Fitting a minibinder to a Legionella DUF4286 protein

A phenylalanine sat in the middle of the site, an aromatic ring on a helical stretch otherwise rich in charged and polar side chains. It belonged to the target, a DUF4286 domain-containing protein from Legionella, and facing it was an 86-residue helical minibinder. The structures and binding effects described here were all computed, not measured, and may be mistaken.

Target sequence: MVVYEVNLSIDNEIYRDYKDWLDEHILEMLKFPGFLNATVMHQSIDGDSSDNQKHLTVQYQLESAEDLQNYFEEHAPKMRGDGMNRFKGRFTATRRTFEVEAVITAVNEYVNRV

Starting binder: MSEEEIKKEIEELLKEFEKDFAGEDPNDPQARAAKKLFRLLAENYIFYSIEDAYFLYRFFAKKNPKYAERFLRYFKRFVELLKAMQ

A model of the two together, with the target as the first chain:
């Protein structure tokens, strides 16, 4: 299991248009093999108005590193090109990938062992 | 570096890579994977972050150990050009 994280800084003046596009873009991303869900987050305290931007993070959970590798090779140029062509110079994106080591929950209904 | 200079440097780097790998067996799947990946990165460099590029390299290197070190020499130069752009 891997997480593909996109950190977005988006000019306030285009944010509504960007967010409308982003919502559709995320749905298209989730159609690719191995994409399980997307978590969209904004900072709890997004109050630095001096940069005049909004900050979002999108985390995609995928089944495997192979699924993410296939996305990067087959689809990422087009999917990233779509946003760059529409909003060039009005947003930035930084990206990270994670291999999930563990998922630990508050209610640990651990599998019954023999 | 200017955007035009970075583009030119990446194009020259791809030519160097392809010339180096031209002597490899065209039926070697690991040589094919190396050529495919580096061309993909170089032709689409504006769409890849440094993190994406490293992910692709690590995945490639695990599956294609024969060329991992040789690819890495070109790959490090590619990453420096990405840093100059970003």
């Amino acid at each position: 299991m891997v997480v593909y994280e996109v950190n977005l800084s988006i000019d306030n003046e285009i944010y509504r248009d960007y967010k409308d596009w982003l919502d559709e873009h995320i749905l298209e991303m989730l159609k690719f093999p191995g994409f399980l869900n997307a978590t969209v987050m904004h900072q709890s305290i997004d109050g630095d108005s001096s940069d005049n931007q909004k900050h979002l993070t999108v985390q995609y959970q995928l089944e495997s590193a192979e699924d993410l590798q296939n996305y990067f090779e087959e689809h990422a140029p087009k999917m990233r090109g779509d946003g760059m062509n529409r909003f060039k110079g009005r947003f930035t994106a930084t990206r990270r990938t994670f291999e999930v080591e563990a998922v630990i929950t508050a209610v640990n209904e651990y599998v019954n062992r023999v | 570096m200017s955007e035009e200079e970075i583009k030119k440097e990446i194009e020259e780097l791809l030519k160097e890579f392809e010339k180096d790998f031209a002597g490899e067996d065209p039926n070697d799947p690991q040589a094919r994977a190396a050529k495919k990946l580096f061309r993909l990165l170089a032709e689409n460099y504006i769409f890849y972050s440094i993190e994406d590029a490293y992910f692709l390299y690590r995945f490639f290197a695990k599956k294609n150990p024969k060329y991992a070190e040789r690819f890495l020499r070109y790959f490090k130069r590619f990453v420096e050009l990405l840093k100059a752009m970003q």

That ring was the target's Phe72. The site ran along its helical residues from Ala65 to Met84 and onto a strand carrying Arg95, Arg96 and Thr97. The binder met it with its second and third helices and the loop between them. Each variant made one or more swaps in the parent, meaning the best binder up to that point.

The first variant was p.Phe47Tyr, in the binder's second helix. Phe47 had rested against the target's Pro77, Arg80, Gly81 and Met84, with a backbone hydrogen bond to Arg80. The variant was predicted to bind better than the parent, and it was kept. Tyr47 preserved all of this except the packing on Arg80. A hydroxyl may suit a ring near the polar surface, but no new contact explained the gain.

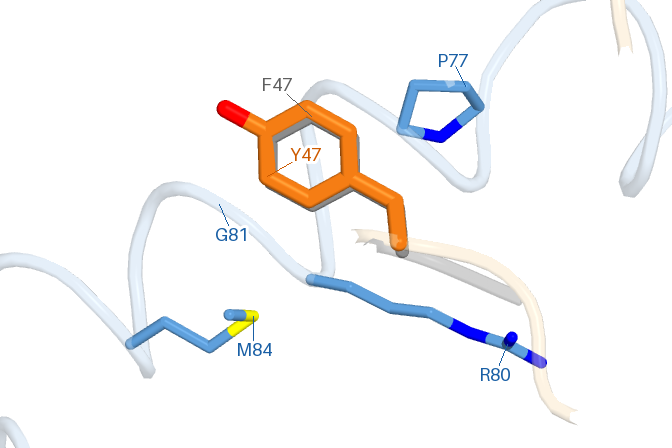
The p.Phe47Tyr swap beside the target's Pro77, Arg80, Gly81 and Met84, with the old side chain gray, the new one orange and target residues blue. Here and below, any dashes link polar atoms that lie close in one sampled model; the text goes by what most predictions agree on, which may be fewer bonds.

Next came p.Ile50Pro and p.Leu56Thr in the third helix. Ile50 had no steady contact, while Leu56 lay against the target's Gln69, Phe72 and Glu73. The pair strengthened the modelled interaction and was carried forward. Pro50 stayed off the target, and Thr56 both touched and hydrogen-bonded to Gln69. The binder's Leu37 also reached the target's Glu73, and its Arg58 formed a salt bridge with Glu99. A smaller polar residue may have let the helices settle, though the proline could have contributed.

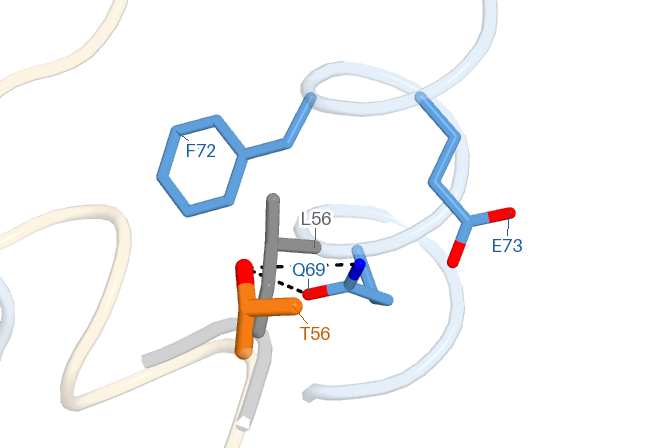
The p.Leu56Thr swap with the target's Gln69, Phe72 and Glu73.

Another variant combined p.Asp52Leu, p.Thr56Ser and p.Phe59His. On the target, Asp52 had touched Phe72 and paired with Arg80, Thr56 had held Gln69, and Phe59 had covered Ala65, Glu66 and Gln69. With these in place, the model appeared to underperform the parent badly. Ser56 kept its hydrogen bond and His59 lost Ala65. Leu52 touched Phe72 and Arg95 but could not form the salt bridge, a plausible cause, and the binder's Tyr47 lost its own bond to Arg80.

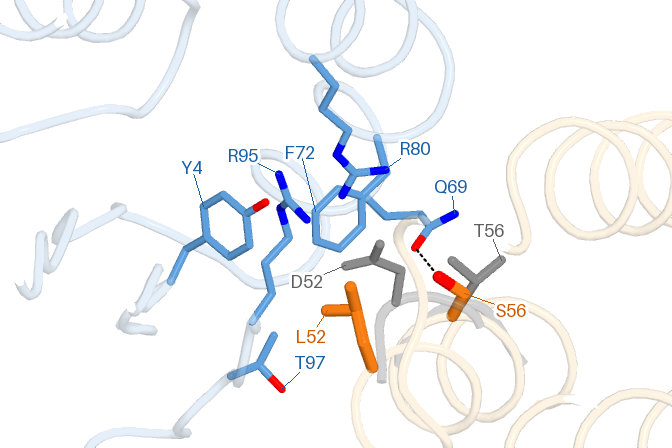
The p.Asp52Leu and p.Thr56Ser swaps with the target's Tyr4, Gln69, Phe72, Arg80, Arg95 and Thr97.

Then came p.Leu37Ile, p.Leu40Phe and p.Glu51Leu. Both second-helix leucines had leaned on the target's Glu73, and Glu51 had only grazed Arg95 on its strand. This binder fell far short of the parent in the prediction, with no reliable placement on the target. Crowding near Glu73 or lost polarity at the strand might have been responsible.

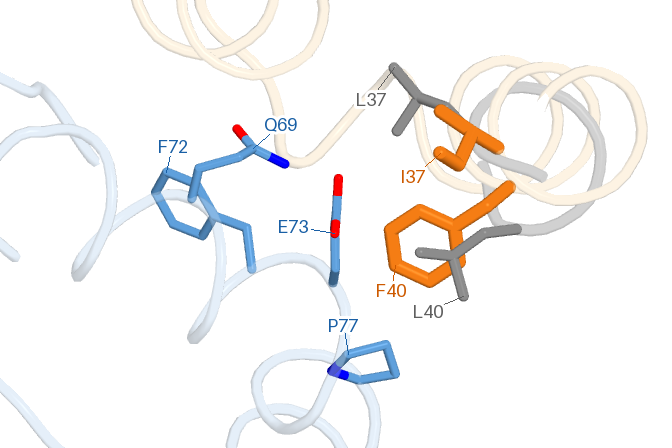
The p.Leu40Phe and p.Leu37Ile swaps with the target's Gln69, Phe72, Glu73 and Pro77.

The swaps p.Ala33Lys, p.Arg58Lys and p.Lys76Glu fell in the second, third and fourth helices. Of the old residues, only Arg58 had a steady partner, the target's Glu99. The predicted hold tightened, and this became the parent. Lys33 formed a salt bridge with the target's Glu73, while Lys58 and Glu76 made no lasting contact. A positive charge beside that acid was the likeliest benefit, though it was not tested alone.

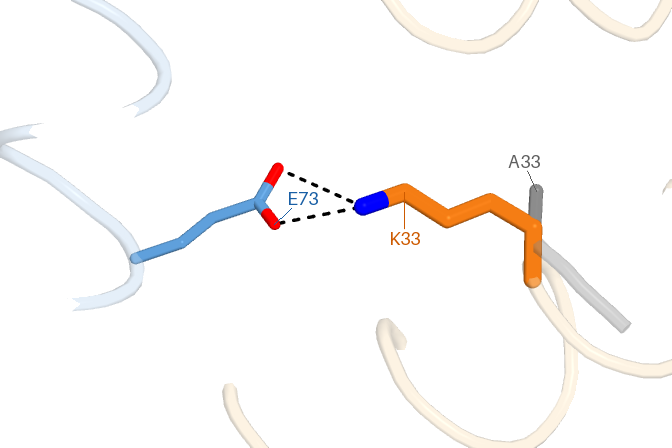
The p.Ala33Lys swap with the target's Glu73.

The following pair was p.Tyr48Arg and p.Glu51Met. From the binder's loop, Tyr48 had hydrogen-bonded to the backbone of the target's Phe72 and touched Pro77. In this parent, Glu51 lay against the target's Arg96 and bonded to Thr97, including its backbone. The swaps likely made a much looser binder, and its position was uncertain. Both sets of hydrogen bonds were at risk, and the new arginine may have been unwelcome near the target's Arg80.

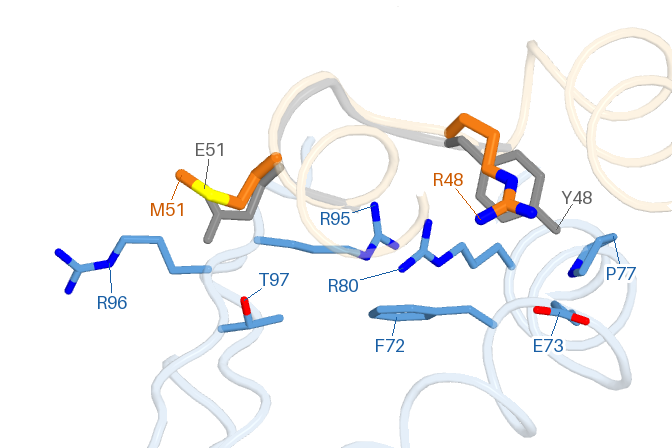
The p.Tyr48Arg and p.Glu51Met swaps laid onto the earlier design's pose, with the target's Phe72, Glu73, Pro77, Arg80, Arg95, Arg96 and Thr97.

Next were p.Leu37Phe, p.Tyr47Trp and p.Asp52Trp. On the target, Leu37 had touched Glu73, Tyr47 had covered the patch from Pro77 to Met84, and Asp52 had met Phe72 and Arg80. Against the parent, the computed result was far worse, with no trustworthy pose. The larger rings may not have fitted, and once again the acid facing Arg80 was gone.

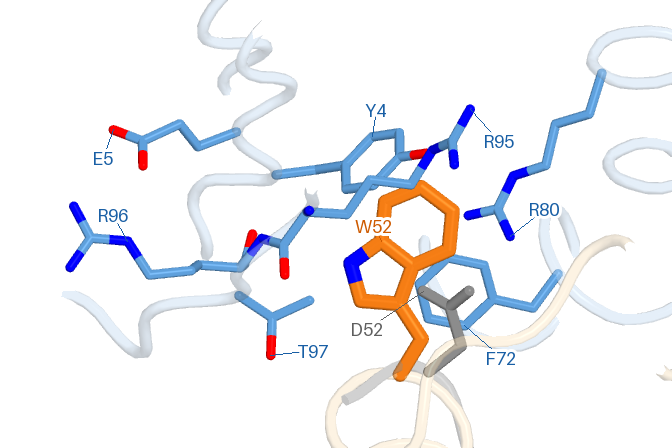
The p.Asp52Trp swap laid onto the earlier design's pose, with the target's Tyr4, Glu5, Phe72, Arg80, Arg95, Arg96 and Thr97.

In the third helix, p.Glu51Asp came with p.Phe55Arg. Glu51 had reached the target's strand, and Phe55 had nestled among its Ala65, Leu68, Gln69, Phe72 and Thr97. Together they weakened the predicted interaction. Asp51, one carbon shorter, lost steady contact. Arg55 touched Leu68 and bonded to Gln69 but gave up Ala65, Phe72 and Thr97, suggesting that a charged chain filled this largely nonpolar spot poorly.

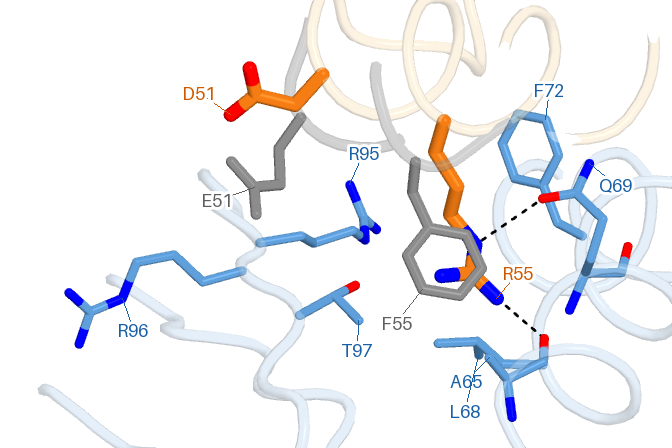
The p.Phe55Arg and p.Glu51Asp swaps with the target's Ala65, Leu68, Gln69, Phe72, Arg95, Arg96 and Thr97.

Then p.Leu41Phe was paired with p.Phe59Gln. Leu41, in the second helix, had no steady contact, and Phe59 had spanned the target's Ala65, Glu66 and Gln69. In the model, the variant appeared to outbind the parent, and it took over. Phe41 stayed clear of the target and Gln59 touched only Gln69, but the binder's Lys63 gained a salt bridge with the target's Glu66. Removing the ring may have opened that acid to a partner, although Phe41 might also have helped within the binder.

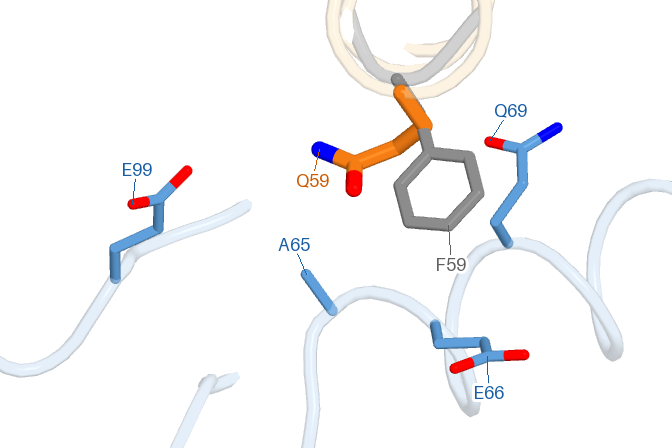
The p.Phe59Gln swap with the target's Ala65, Glu66, Gln69 and Glu99.

Another set was p.Leu37Pro, p.Tyr48Trp and p.Gln59Glu. On the target, Leu37 had touched Glu73, Tyr48 had held Phe72 and Pro77, and Gln59 had touched Gln69. This binder was predicted to underperform the parent severely and could not be placed with confidence. Each swap was suspect: proline disrupts helices, tryptophan lacks tyrosine's hydroxyl, and glutamate could repel the target's Glu66.

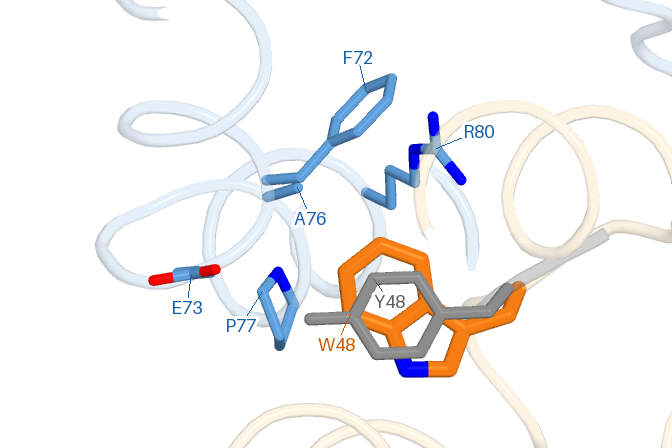
The p.Tyr48Trp swap with the target's Phe72, Glu73, Ala76, Pro77 and Arg80.

The single swap p.Lys58Leu replaced a lysine that just brushed the target's Glu99. The computed hold was about unchanged, so the parent stayed. Leu58 made no steady contact, and a few new contacts elsewhere brought no clear gain. This position seemed to matter little.

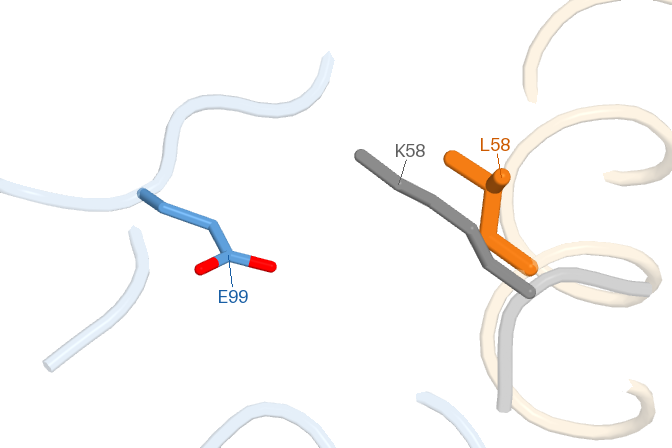
The p.Lys58Leu swap with the target's Glu99.

Next came p.Lys33Arg and p.Glu51Tyr. Lys33 had paired with the target's Glu73, and Glu51 had engaged its Arg96 and Thr97. These likely made a looser binder than the parent. Arg33 kept the salt bridge, whereas Tyr51 touched Arg96 without bonding to the strand, which was the more probable cost.

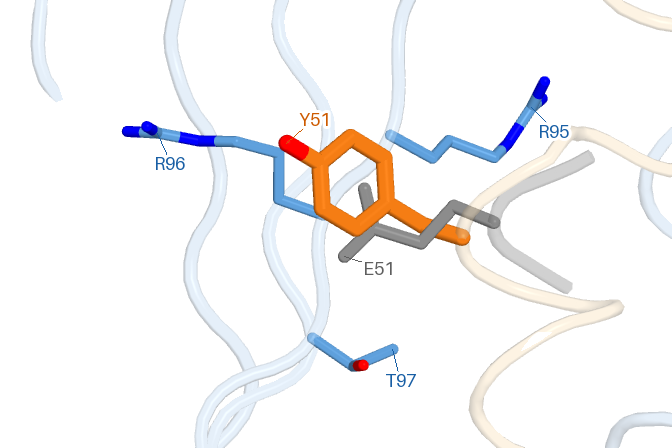
The p.Glu51Tyr swap with the target's Arg95, Arg96 and Thr97.

The swap p.Phe55Tyr added a hydroxyl to the ring lying among the target's Ala65, Leu68, Gln69, Phe72 and Thr97. It was predicted to bind worse than the parent. Yet Tyr55 kept every neighbour and added a hydrogen bond to the backbone of Ala65, so the contacts did not explain the drop. Perhaps burying a polar group cost more than the bond repaid.

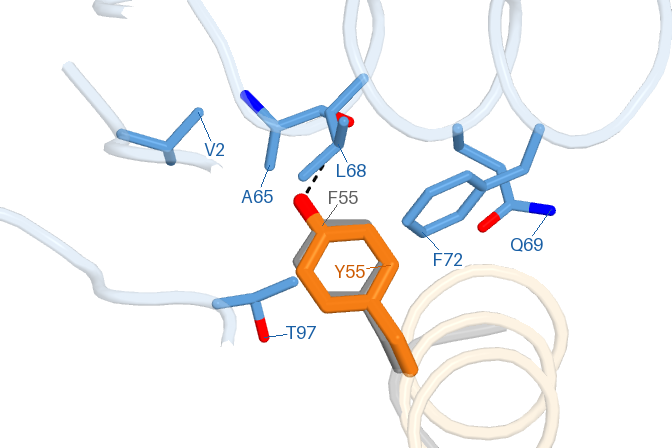
The p.Phe55Tyr swap with the target's Val2, Ala65, Leu68, Gln69, Phe72 and Thr97.

Then p.Thr56Leu and p.Gln59Arg replaced two residues that touched the target's Gln69, Thr56 with a hydrogen bond. The pair weakened the modelled interaction. Leu56 spread over the target's Gln69, Phe72 and Glu73, and Arg59 touched Ala65 and bonded to Gln69. But the binder's Leu37 lost Glu73, the contact that had arrived with Thr56, hinting that leucine at 56 held the second helix away.

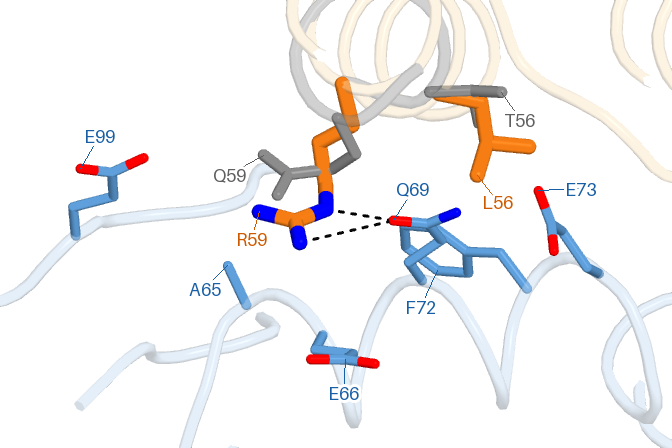
The p.Gln59Arg and p.Thr56Leu swaps with the target's Ala65, Glu66, Gln69, Phe72, Glu73 and Glu99.

A further variant carried p.Leu37Val, p.Leu40His and p.Glu51Arg. The leucines had flanked the target's Glu73, and Glu51 had bonded to its Thr97. With these in place, the model appeared to match the parent, which was retained. Val37 hardly reached Glu73, but His40 bonded to that residue's backbone and touched Pro77. Arg51 bonded to the backbone of the target's Arg95. Gains may have offset losses, or bonding to the strand may have mattered more than charge.

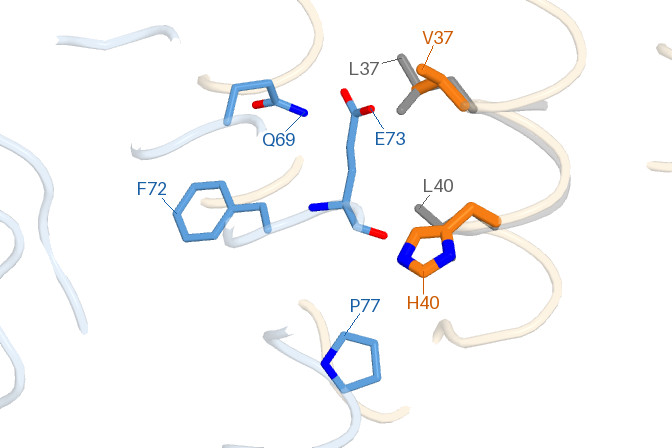
The p.Leu40His and p.Leu37Val swaps with the target's Gln69, Phe72, Glu73 and Pro77.

The swaps p.Thr56Leu and p.Gln59Arg, at the two positions facing the target's Gln69, returned alongside p.Lys33Ala, where the lysine had paired with its Glu73. This binder underperformed the parent in the prediction. Arg59 now added a salt bridge with the target's Glu66, but Ala33 touched nothing steadily and Leu37 again lost Glu73. The new bridge apparently could not make up for those losses.

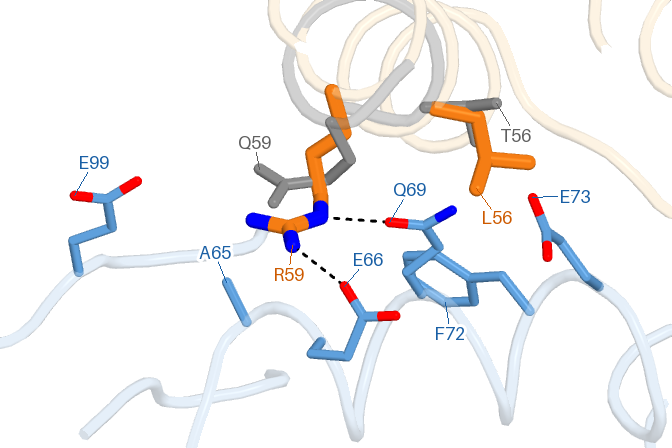
The p.Gln59Arg and p.Thr56Leu swaps with the target's Ala65, Glu66, Gln69, Phe72, Glu73 and Glu99.

The best design overall therefore carried p.Ala33Lys, p.Leu41Phe, p.Phe47Tyr, p.Ile50Pro, p.Leu56Thr, p.Arg58Lys, p.Phe59Gln and p.Lys76Glu. It was predicted to bind far better than the start, with a confidently modelled interface.

Final binder: MSEEEIKKEIEELLKEFEKDFAGEDPNDPQARKAKKLFRLFAENYIYYSPEDAYFTYKQFAKKNPKYAERFLRYFERFVELLKAMQ

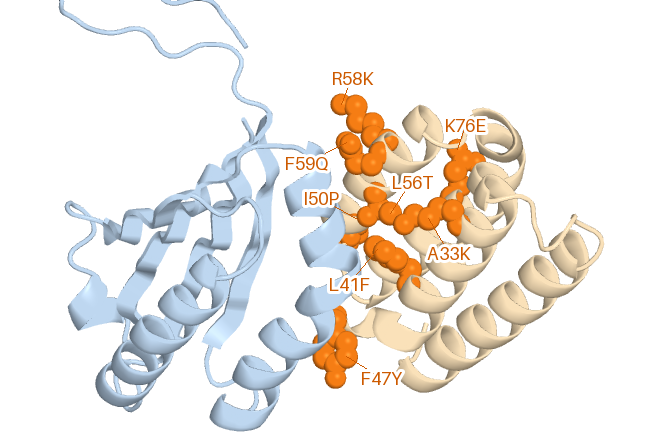
The final complex, with the target pale blue, the binder pale orange and side chains that differ from the start as orange spheres.

The predictions favored an aromatic centre with polar partners around it. The clearest preferences, each from a lone swap, were tyrosine over phenylalanine at binder position 47, beside the target's Pro77 and Met84, and phenylalanine over tyrosine at 55, against its Leu68 and Phe72. Grouped swaps suggested keeping Tyr48 for the backbone of the target's Phe72, Asp52 for its Arg80, and a long polar side chain at 51 to bond to its strand. The best binder also offered modest polar residues at 56 and 59 to the target's Gln69, lysines at 33 and 63 to its Glu73 and Glu66, and leucines at 37 and 40 against Glu73.

The models disfavored combinations that replaced Tyr48 or Asp52, put large rings at 37 or 40, or paired Leu56 with Arg59. Extra contacts alone did not reliably improve predicted binding.